Nanobody designs against a bacterial polymerase nucleotidyl transferase domain-containing protein

Target sequence: MDIEQFLHEKRDDIRAVAAKHGAYNIRIFGSVVRGEAGPDSDIDFLVDAGPTTSSWFPAGLILDLEKILGRRVEIVTEKALNPYIREHVLAEVKPL

Starting nanobody, numbered sequentially along the chain: EVQLVESGGGLVQAGGSLRLSCVASGISLSGNDLAWYRQPPGNERDWVATIFSSISVYADSVKGRFTVSRDNAKNTLYLQMNSLEPEDTATYYCWDYDNEIWGQGTLVTVSS

Predicted starting complex, target first:
């Protein structure tokens, strides 16, 4: 099963965990969307932060997603995107 | 004018039930991600529940007691609150993630 299909099948679980931490508009980017992910690749999520977030956001969200996905996860908000990569990331993102 | 208006709050005894409504005007709620938040007196606004197109998600403190739903024909978001506890006392607000707007709030008071 490829990782994109796996994430799609888990999309409701991902969105549920994200909502508990105050994240929404969950998108994926990076090696997963380019079809270049290996067994050790992180899953890169781009999210928006809602009106409130959990304490220690996004650390708690990362830990909870890693539990349900079984892989290392990175979380980036659109506001926190490095300006040097912002356009590349936004051009390649896929919604769940 | 774009606005969300909550109603249905009031005084209820512990163990009771209430149904809150959030009616939108000037925008459509159809297809939007929507949430309920609450602000207990003197405290921060806390997340209660979110409804996505396919699922609903709840804060642990309300899971099994509260149900979020929507009626697209009436442009209305609902919160059914059962088995109410004094700790549920708060002003309840609806939030539209897509338009990033709040409602004005409706006060729920749960007496012991």

Every structure and binding outcome described here came from computation, and none was measured experimentally.

The first design made the replacements p.Ile55Met and p.Tyr58Asp in CDR2 of the starting nanobody, which served as the template. Predicted binding was essentially unchanged. Met55 lay against target Asp12 as isoleucine had, and position 58 still only grazed target Lys20, so the new acid gained no salt bridge. Binder Ser54 lost its hydrogen bond to Asp12 at no evident net cost. The template was kept.

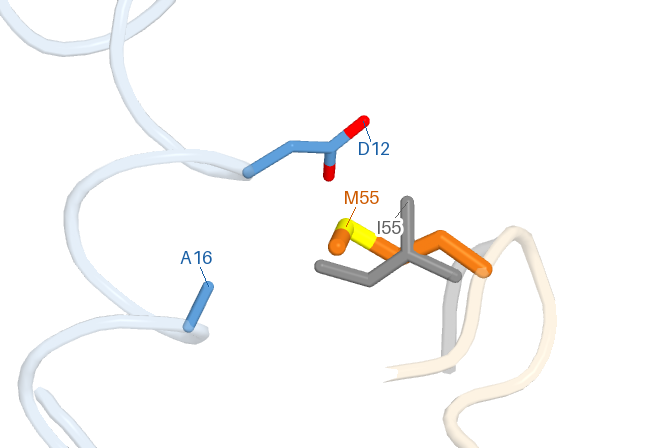
The p.Ile55Met replacement near target Asp12 and Ala16, with the old side chain gray, the new one orange and target residues blue. Each close-up shows one of several predicted models, with close polar atoms joined by dashes; only those that persist from model to model count as bonds in the text.

Combining p.Ile55Gly with p.Asn99His in CDR3 was predicted to diminish binding. Glycine gave up the packing on target Asp12, while position 99 had no lasting contact either way. Binder Tyr37 also came away from target Thr52, Phe52 from target Ala19, and Ser54 from Asp12. Removing the side chain at 55 may have loosened the surrounding interface.

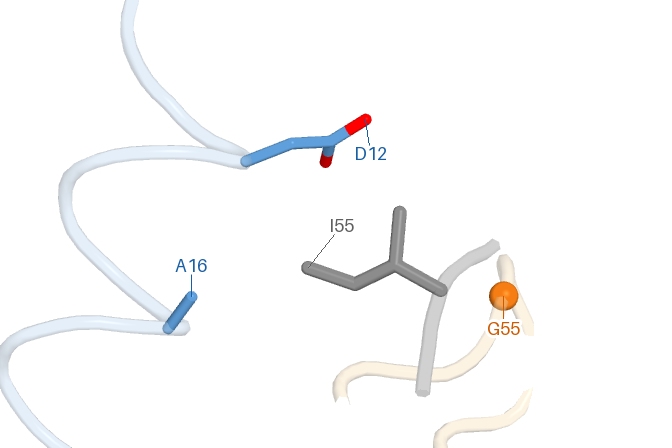
The p.Ile55Gly replacement beside target Asp12 and Ala16.

With p.Ile55Arg, p.Tyr58Arg and p.Tyr97Asp, predicted binding was sharply reduced. The nanobody could no longer be placed reliably, so the new contacts were unknown. In CDR3, Tyr97 had rested on target Tyr24, and a short, charged aspartate would probably replace that ring poorly, though any of the three changes could have contributed.

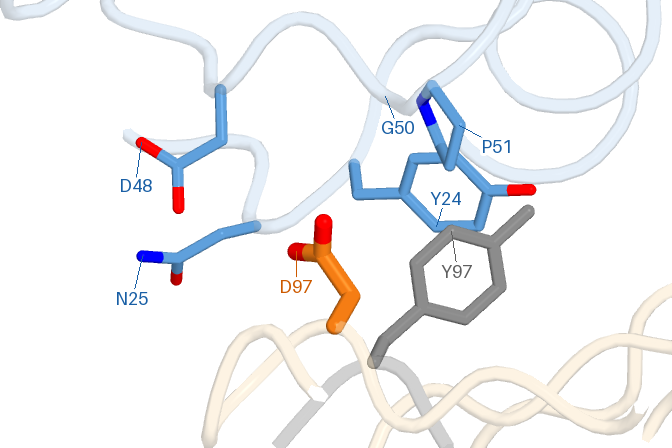
The p.Tyr97Asp replacement with target Tyr24, Asn25 and Asp48.

The next design carried p.Ile55Tyr, p.Tyr58Glu and p.Tyr97Val, and left predicted binding about level. Tyr55 packed on target Asp12 and hydrogen-bonded to its backbone, while binder Ser54 lost its own bond to that residue. Val97 still touched target Tyr24, and Glu58 made no persistent contact. One hydrogen bond had apparently been traded for another, and the template stayed.

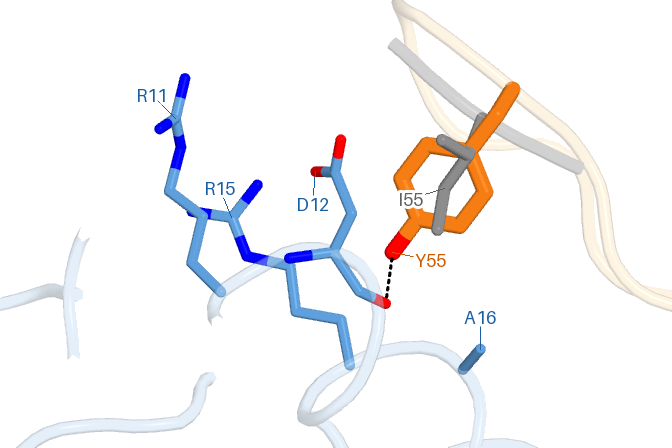
The p.Ile55Tyr replacement among target Arg11, Asp12, Arg15 and Ala16.

Together, p.Thr50Val, p.Phe52His and p.Tyr97Ile were predicted to diminish binding greatly. No dependable binding mode emerged. In the template, Phe52 of CDR2 lay across helical target residues Arg15 and Ala19, Thr50 skimmed Ala19, and Tyr97 met target Tyr24. A smaller, more polar histidine might cover that helix less well, but its effect was not isolated.

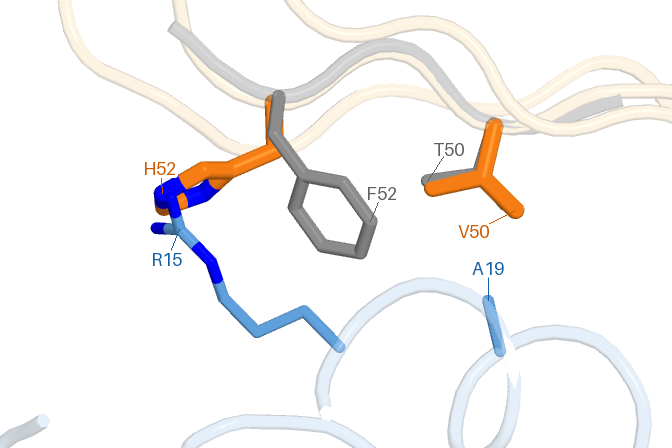
The p.Phe52His and p.Thr50Val replacements, overlaid on the earlier pose, near target Arg15 and Ala19.

The replacements p.Ser54Pro, p.Tyr58Gly and p.Tyr97Arg improved predicted binding. Arg97 kept the packing on target Tyr24, extended it to Asn25 and formed a salt bridge with target Asp48. Binder Thr50 and Trp95 also closed on Tyr24, with Thr50 adding a hydrogen bond as binder Glu100 lost one. Pro54 only brushed target Asp12, and Gly58 remained peripheral. The richer contacts around Tyr24 plausibly explained the gain, although the three replacements were not separated. This design became the template.

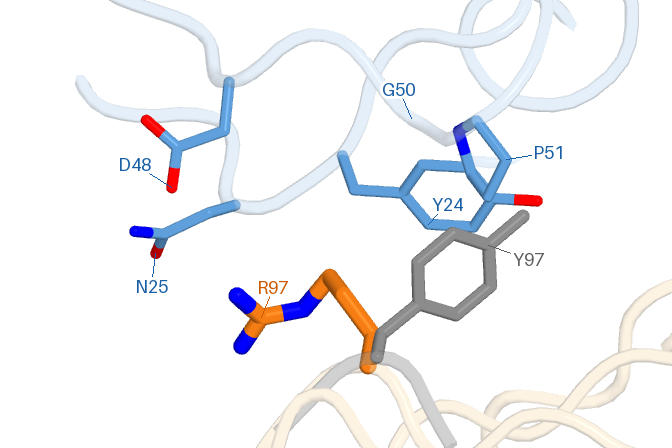
The p.Tyr97Arg replacement alongside target Tyr24, Asn25 and Asp48.

Predicted binding fell steeply with p.Thr50Ser, p.Val57Tyr and p.Arg97Lys. The complex became too uncertain to assign contacts. Val57 of CDR2 had fitted against target Ala16 and Lys20, where a tyrosine ring might be too bulky. Serine and lysine, though conservative choices, also altered two residues that had held target Tyr24.

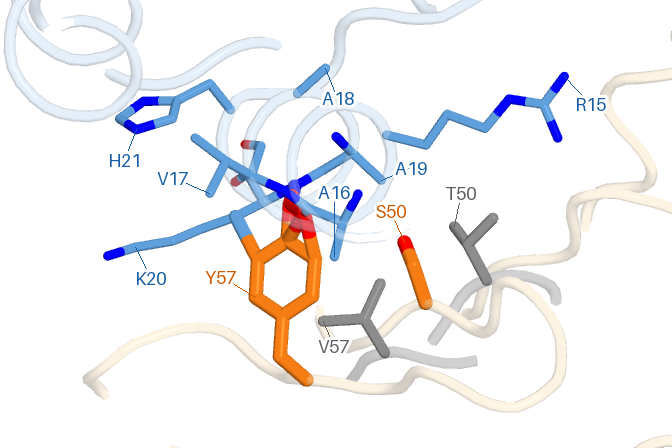
The p.Val57Tyr and p.Thr50Ser replacements by the target stretch from Arg15 to His21.

A design with p.Ile55Gly and p.Arg97Tyr was predicted to diminish binding. Glycine again left target Asp12 uncovered. The restored Tyr97 packed on target Tyr24 but lacked arginine's contacts with Asn25 and Asp48, and binder Thr50 and Trp95 withdrew from Tyr24. Both sites lost contacts with nothing gained in return.

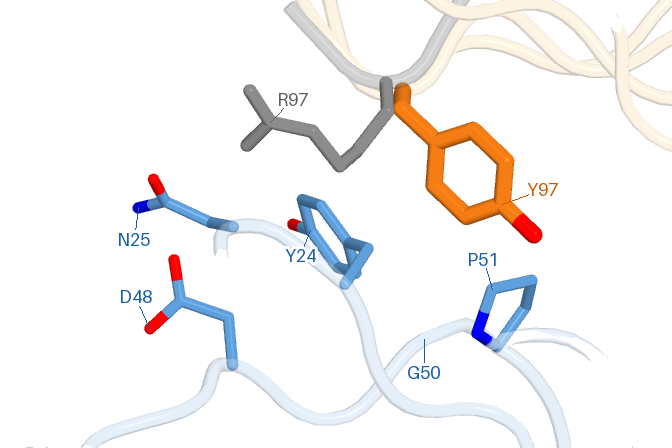
The p.Arg97Tyr replacement facing target Tyr24, Asn25 and Asp48.

Pairing p.Ile55Arg with p.Val57Pro reduced predicted binding severely. The model settled on no trustworthy arrangement. The original residues had packed along the target helix at Asp12, Ala16 and Lys20. Proline restricts the backbone and removes an amide hydrogen, so it may have distorted this part of CDR2, but the pair could not be disentangled.

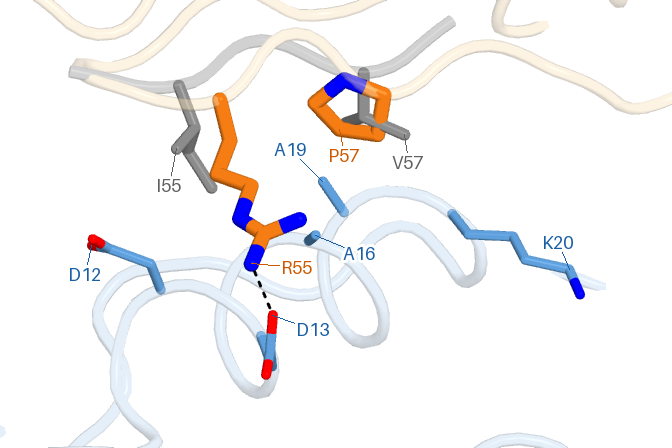
The p.Ile55Arg and p.Val57Pro replacements along target Asp12, Asp13, Ala16 and Lys20.

For p.Val57Ile with p.Arg97Gln, predicted binding was reduced. Ile57 kept target Ala16 but lost Lys20. Gln97 stayed on target Tyr24 and hydrogen-bonded to the backbone of target Ala49, giving up the Asn25 contact and the Asp48 salt bridge. Binder Asp33 gained a contact with Tyr24 as Trp95 lost one. The new interactions apparently did not repay the losses.

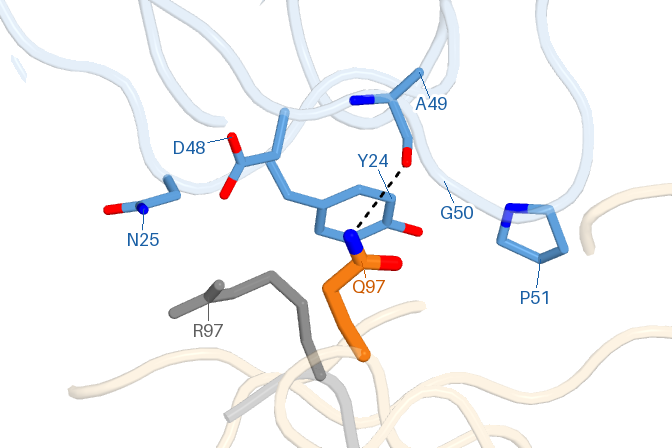
The p.Arg97Gln replacement near target Tyr24, Asp48 and Ala49.

Introducing p.Phe52Gly and p.Ile55Val brought a large drop in predicted binding. No credible docking remained. Glycine removed the whole ring that had covered target Arg15 and Ala19, probably a greater disturbance than trimming one carbon from the side chain against target Asp12.

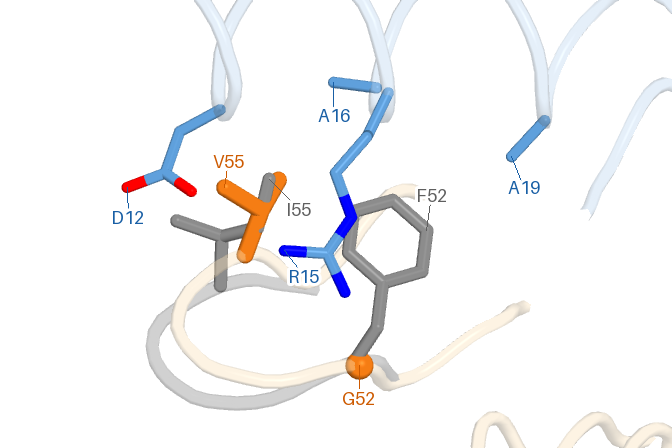
The p.Phe52Gly and p.Ile55Val replacements, superimposed on the earlier pose, with target Asp12, Arg15 and Ala19.

The combination of p.Pro54Asp, p.Ile55Tyr and p.Arg97Phe was predicted to diminish binding. Asp54 formed salt bridges with target Arg11 and Arg15 but also sat close to the like-charged Asp12. Tyr55 packed on Asp12 and Ala16, and Phe97 kept only target Tyr24. Binder Thr50 lost its hold on Tyr24, and Val57 left target Lys20. New salt bridges were thus no guarantee of a gain on this surface of mixed charge.

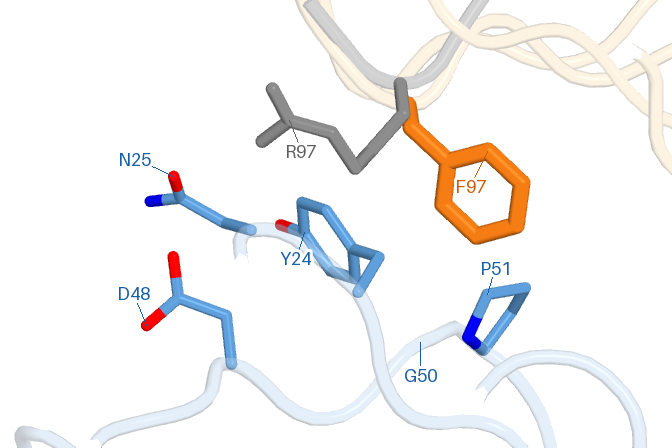
The p.Arg97Phe replacement with target Tyr24, Asn25 and Asp48.

After p.Pro54Trp, p.Ile55Val and p.Gly58Ser, predicted binding was much the same. Even tryptophan at 54 hardly reached target Asp12, Val55 preserved the packing there, and Ser58 stayed at the fringe of target Lys20. The tolerance of Val55 suggested that Gly52 had been the main problem in their earlier pairing. The template was retained.

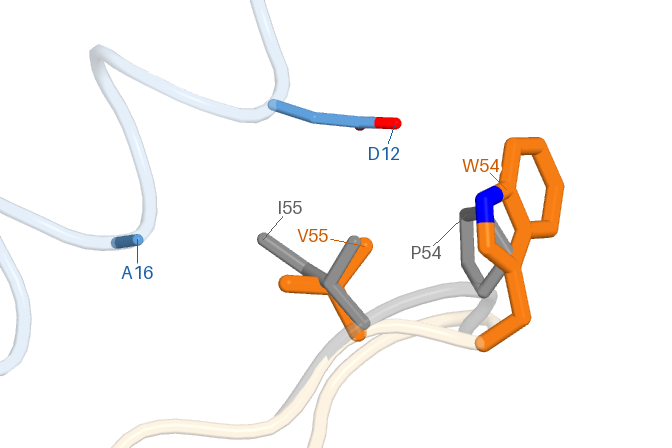
The p.Ile55Val and p.Pro54Trp replacements near target Asp12 and Ala16.

Applied together, p.Ile55Arg and p.Arg97Phe were predicted to boost binding. Arg55 packed on target Asp12, bringing a positive charge to an acidic part of the helix, and Phe97 lay against target Tyr24. The contacts alone did not explain the gain, since those with target Asn25 and Asp48 disappeared and binder Thr50 and Trp95 left Tyr24. Both new residues had appeared in poorer designs, so their value seemed to depend on the accompanying changes. This pair was carried into the template.

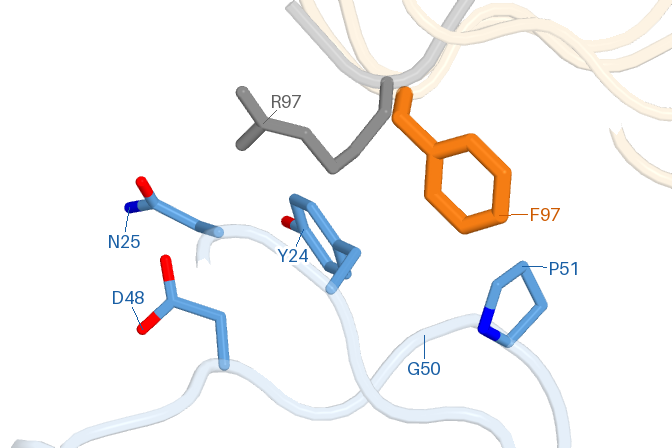
The p.Arg97Phe replacement beside target Tyr24, with Asn25 and Asp48 also drawn.

Predicted binding declined with p.Asp33Glu in CDR1 and p.Val57Ile. The longer Glu33 made a salt bridge with target Arg15, which aspartate had scarcely touched, and Ile57 maintained the packing on target Ala16 and Lys20. However, framework Asp60 of the binder lost its salt bridge to Lys20. Both designs containing Ile57 had now lost some contact with that lysine, hinting that the extra carbon disturbed the fit.

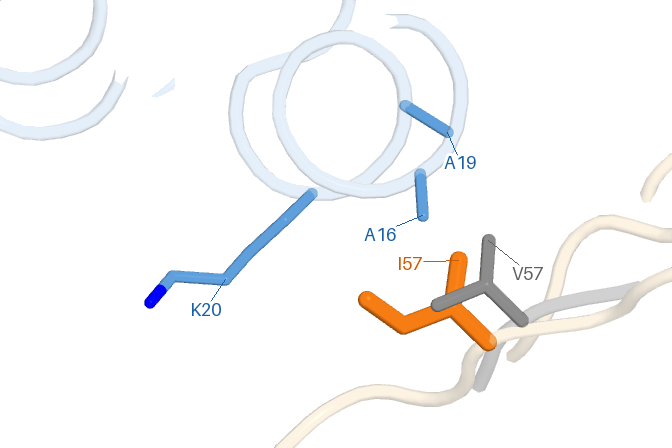
The p.Val57Ile replacement against target Ala16, Ala19 and Lys20.

Next came p.Gly58Tyr and p.Glu100Gln, and predicted binding was improved. In CDR3, Gln100 hydrogen-bonded to target Tyr24, which the glutamate had only grazed in the template. Tyr58, a return to the starting residue, remained marginal to target Lys20, but neighboring binder Val57 gained packing on target Ala19. A neutral amide partner for Tyr24 and better seating of CDR2 could each have helped. Both replacements entered the template.

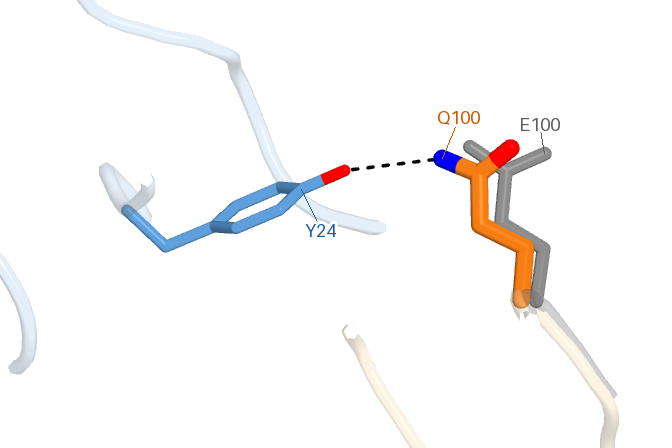
The p.Glu100Gln replacement next to target Tyr24.

The pair p.Ser53Trp and p.Gln100Trp was predicted to diminish binding drastically. The nanobody's placement became unreliable. Ser53 of CDR2 had lain just at the edge of target Arg15, and Gln100 had supplied a hydrogen bond to target Tyr24. Two large indole rings may have crowded the interface while sacrificing that bond.

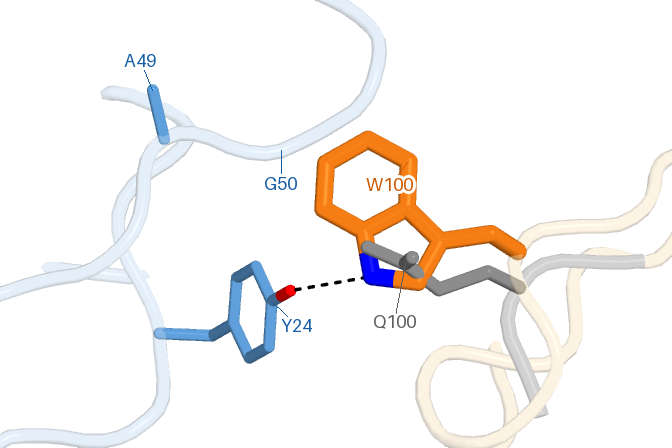
The p.Gln100Trp replacement near target Tyr24, Ala49 and Gly50.

With p.Arg55Leu and p.Phe97Tyr, predicted binding was greatly reduced. In the current template, Arg55 also formed a salt bridge with target Asp13, whereas leucine kept only the packing on Asp12. Tyr97 still met target Tyr24, and binder Val57 lost target Ala19. The missing charge pair offered a likely explanation, though a penalty from the added hydroxyl at 97 could not be excluded.

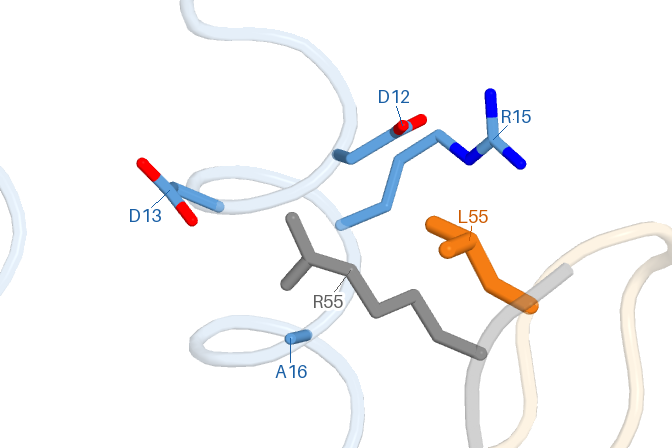
The p.Arg55Leu replacement by target Asp12, Asp13, Arg15 and Ala16.

A design bearing p.Thr50Ile and p.Phe52Tyr showed a steep fall in predicted binding. It yielded no convincing complex. In the template, Thr50 packed on target Ala19 and Phe52 on target Arg15 and Ala16. Both replacements added bulk, which this close fit against the helix may not have accommodated.

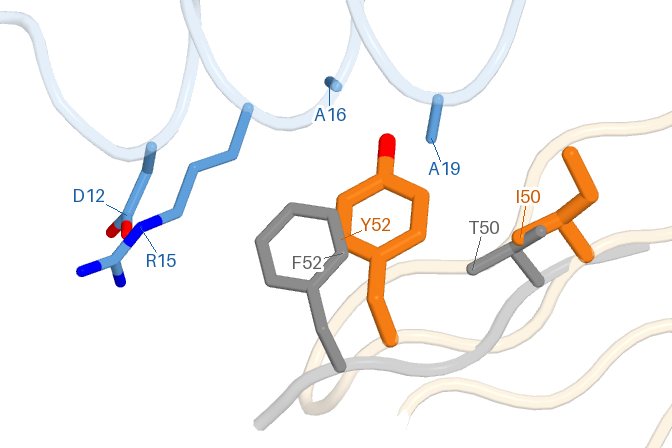
The p.Phe52Tyr and p.Thr50Ile replacements opposite target Arg15, Ala16 and Ala19.

The best design overall was the template carrying p.Ser54Pro, p.Ile55Arg, p.Tyr97Phe and p.Glu100Gln, with Tyr58 restored. Its predicted binding was greatly improved over the starting nanobody, and its interface was modelled with confidence.

Final sequence: EVQLVESGGGLVQAGGSLRLSCVASGISLSGNDLAWYRQPPGNERDWVATIFSPRSVYADSVKGRFTVSRDNAKNTLYLQMNSLEPEDTATYYCWDFDNQIWGQGTLVTVSS

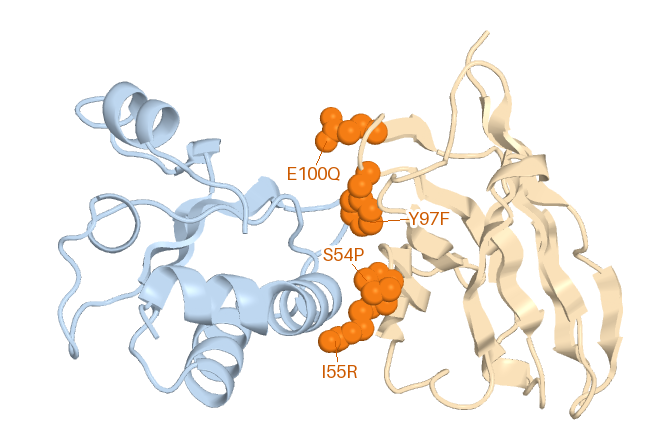
The whole final complex, with the target pale blue, the binder pale orange and side chains that differ from the start as orange spheres.

The predictions favored a binder that covered two neighboring areas of the target. On the helix from Asp12 to Lys20, they favored binder Phe52 over Arg15 and Ala16, a compact Thr50 at Ala19, and Val57 across Ala16, Ala19 and Lys20, supported by framework Trp47. Arg55 suited the acidic end, packing on Asp12 and pairing with Asp13, while binder Asp33 paired with Arg15. Binder positions 54 and 58 were more permissive, ending as proline and tyrosine.

On the target's loops, Tyr24 was best served by a packing partner at binder position 97 and a hydrogen-bonding partner at 100, here phenylalanine and glutamine. Arginine at 97, reaching target Asp48, was an alternative in an earlier template. Binder Tyr37, Trp95 and Trp102 provided aromatic cover for target Pro51 and were never varied.

The predictions argued against replacing Thr50, Phe52 or Val57, since every design that did so fared worse. They also disfavored glycine at 55, paired tryptophans at 53 and 100, and salt bridges gained at the expense of existing contacts. Because replacements were always made in groups, these preferences remained inferences about each position.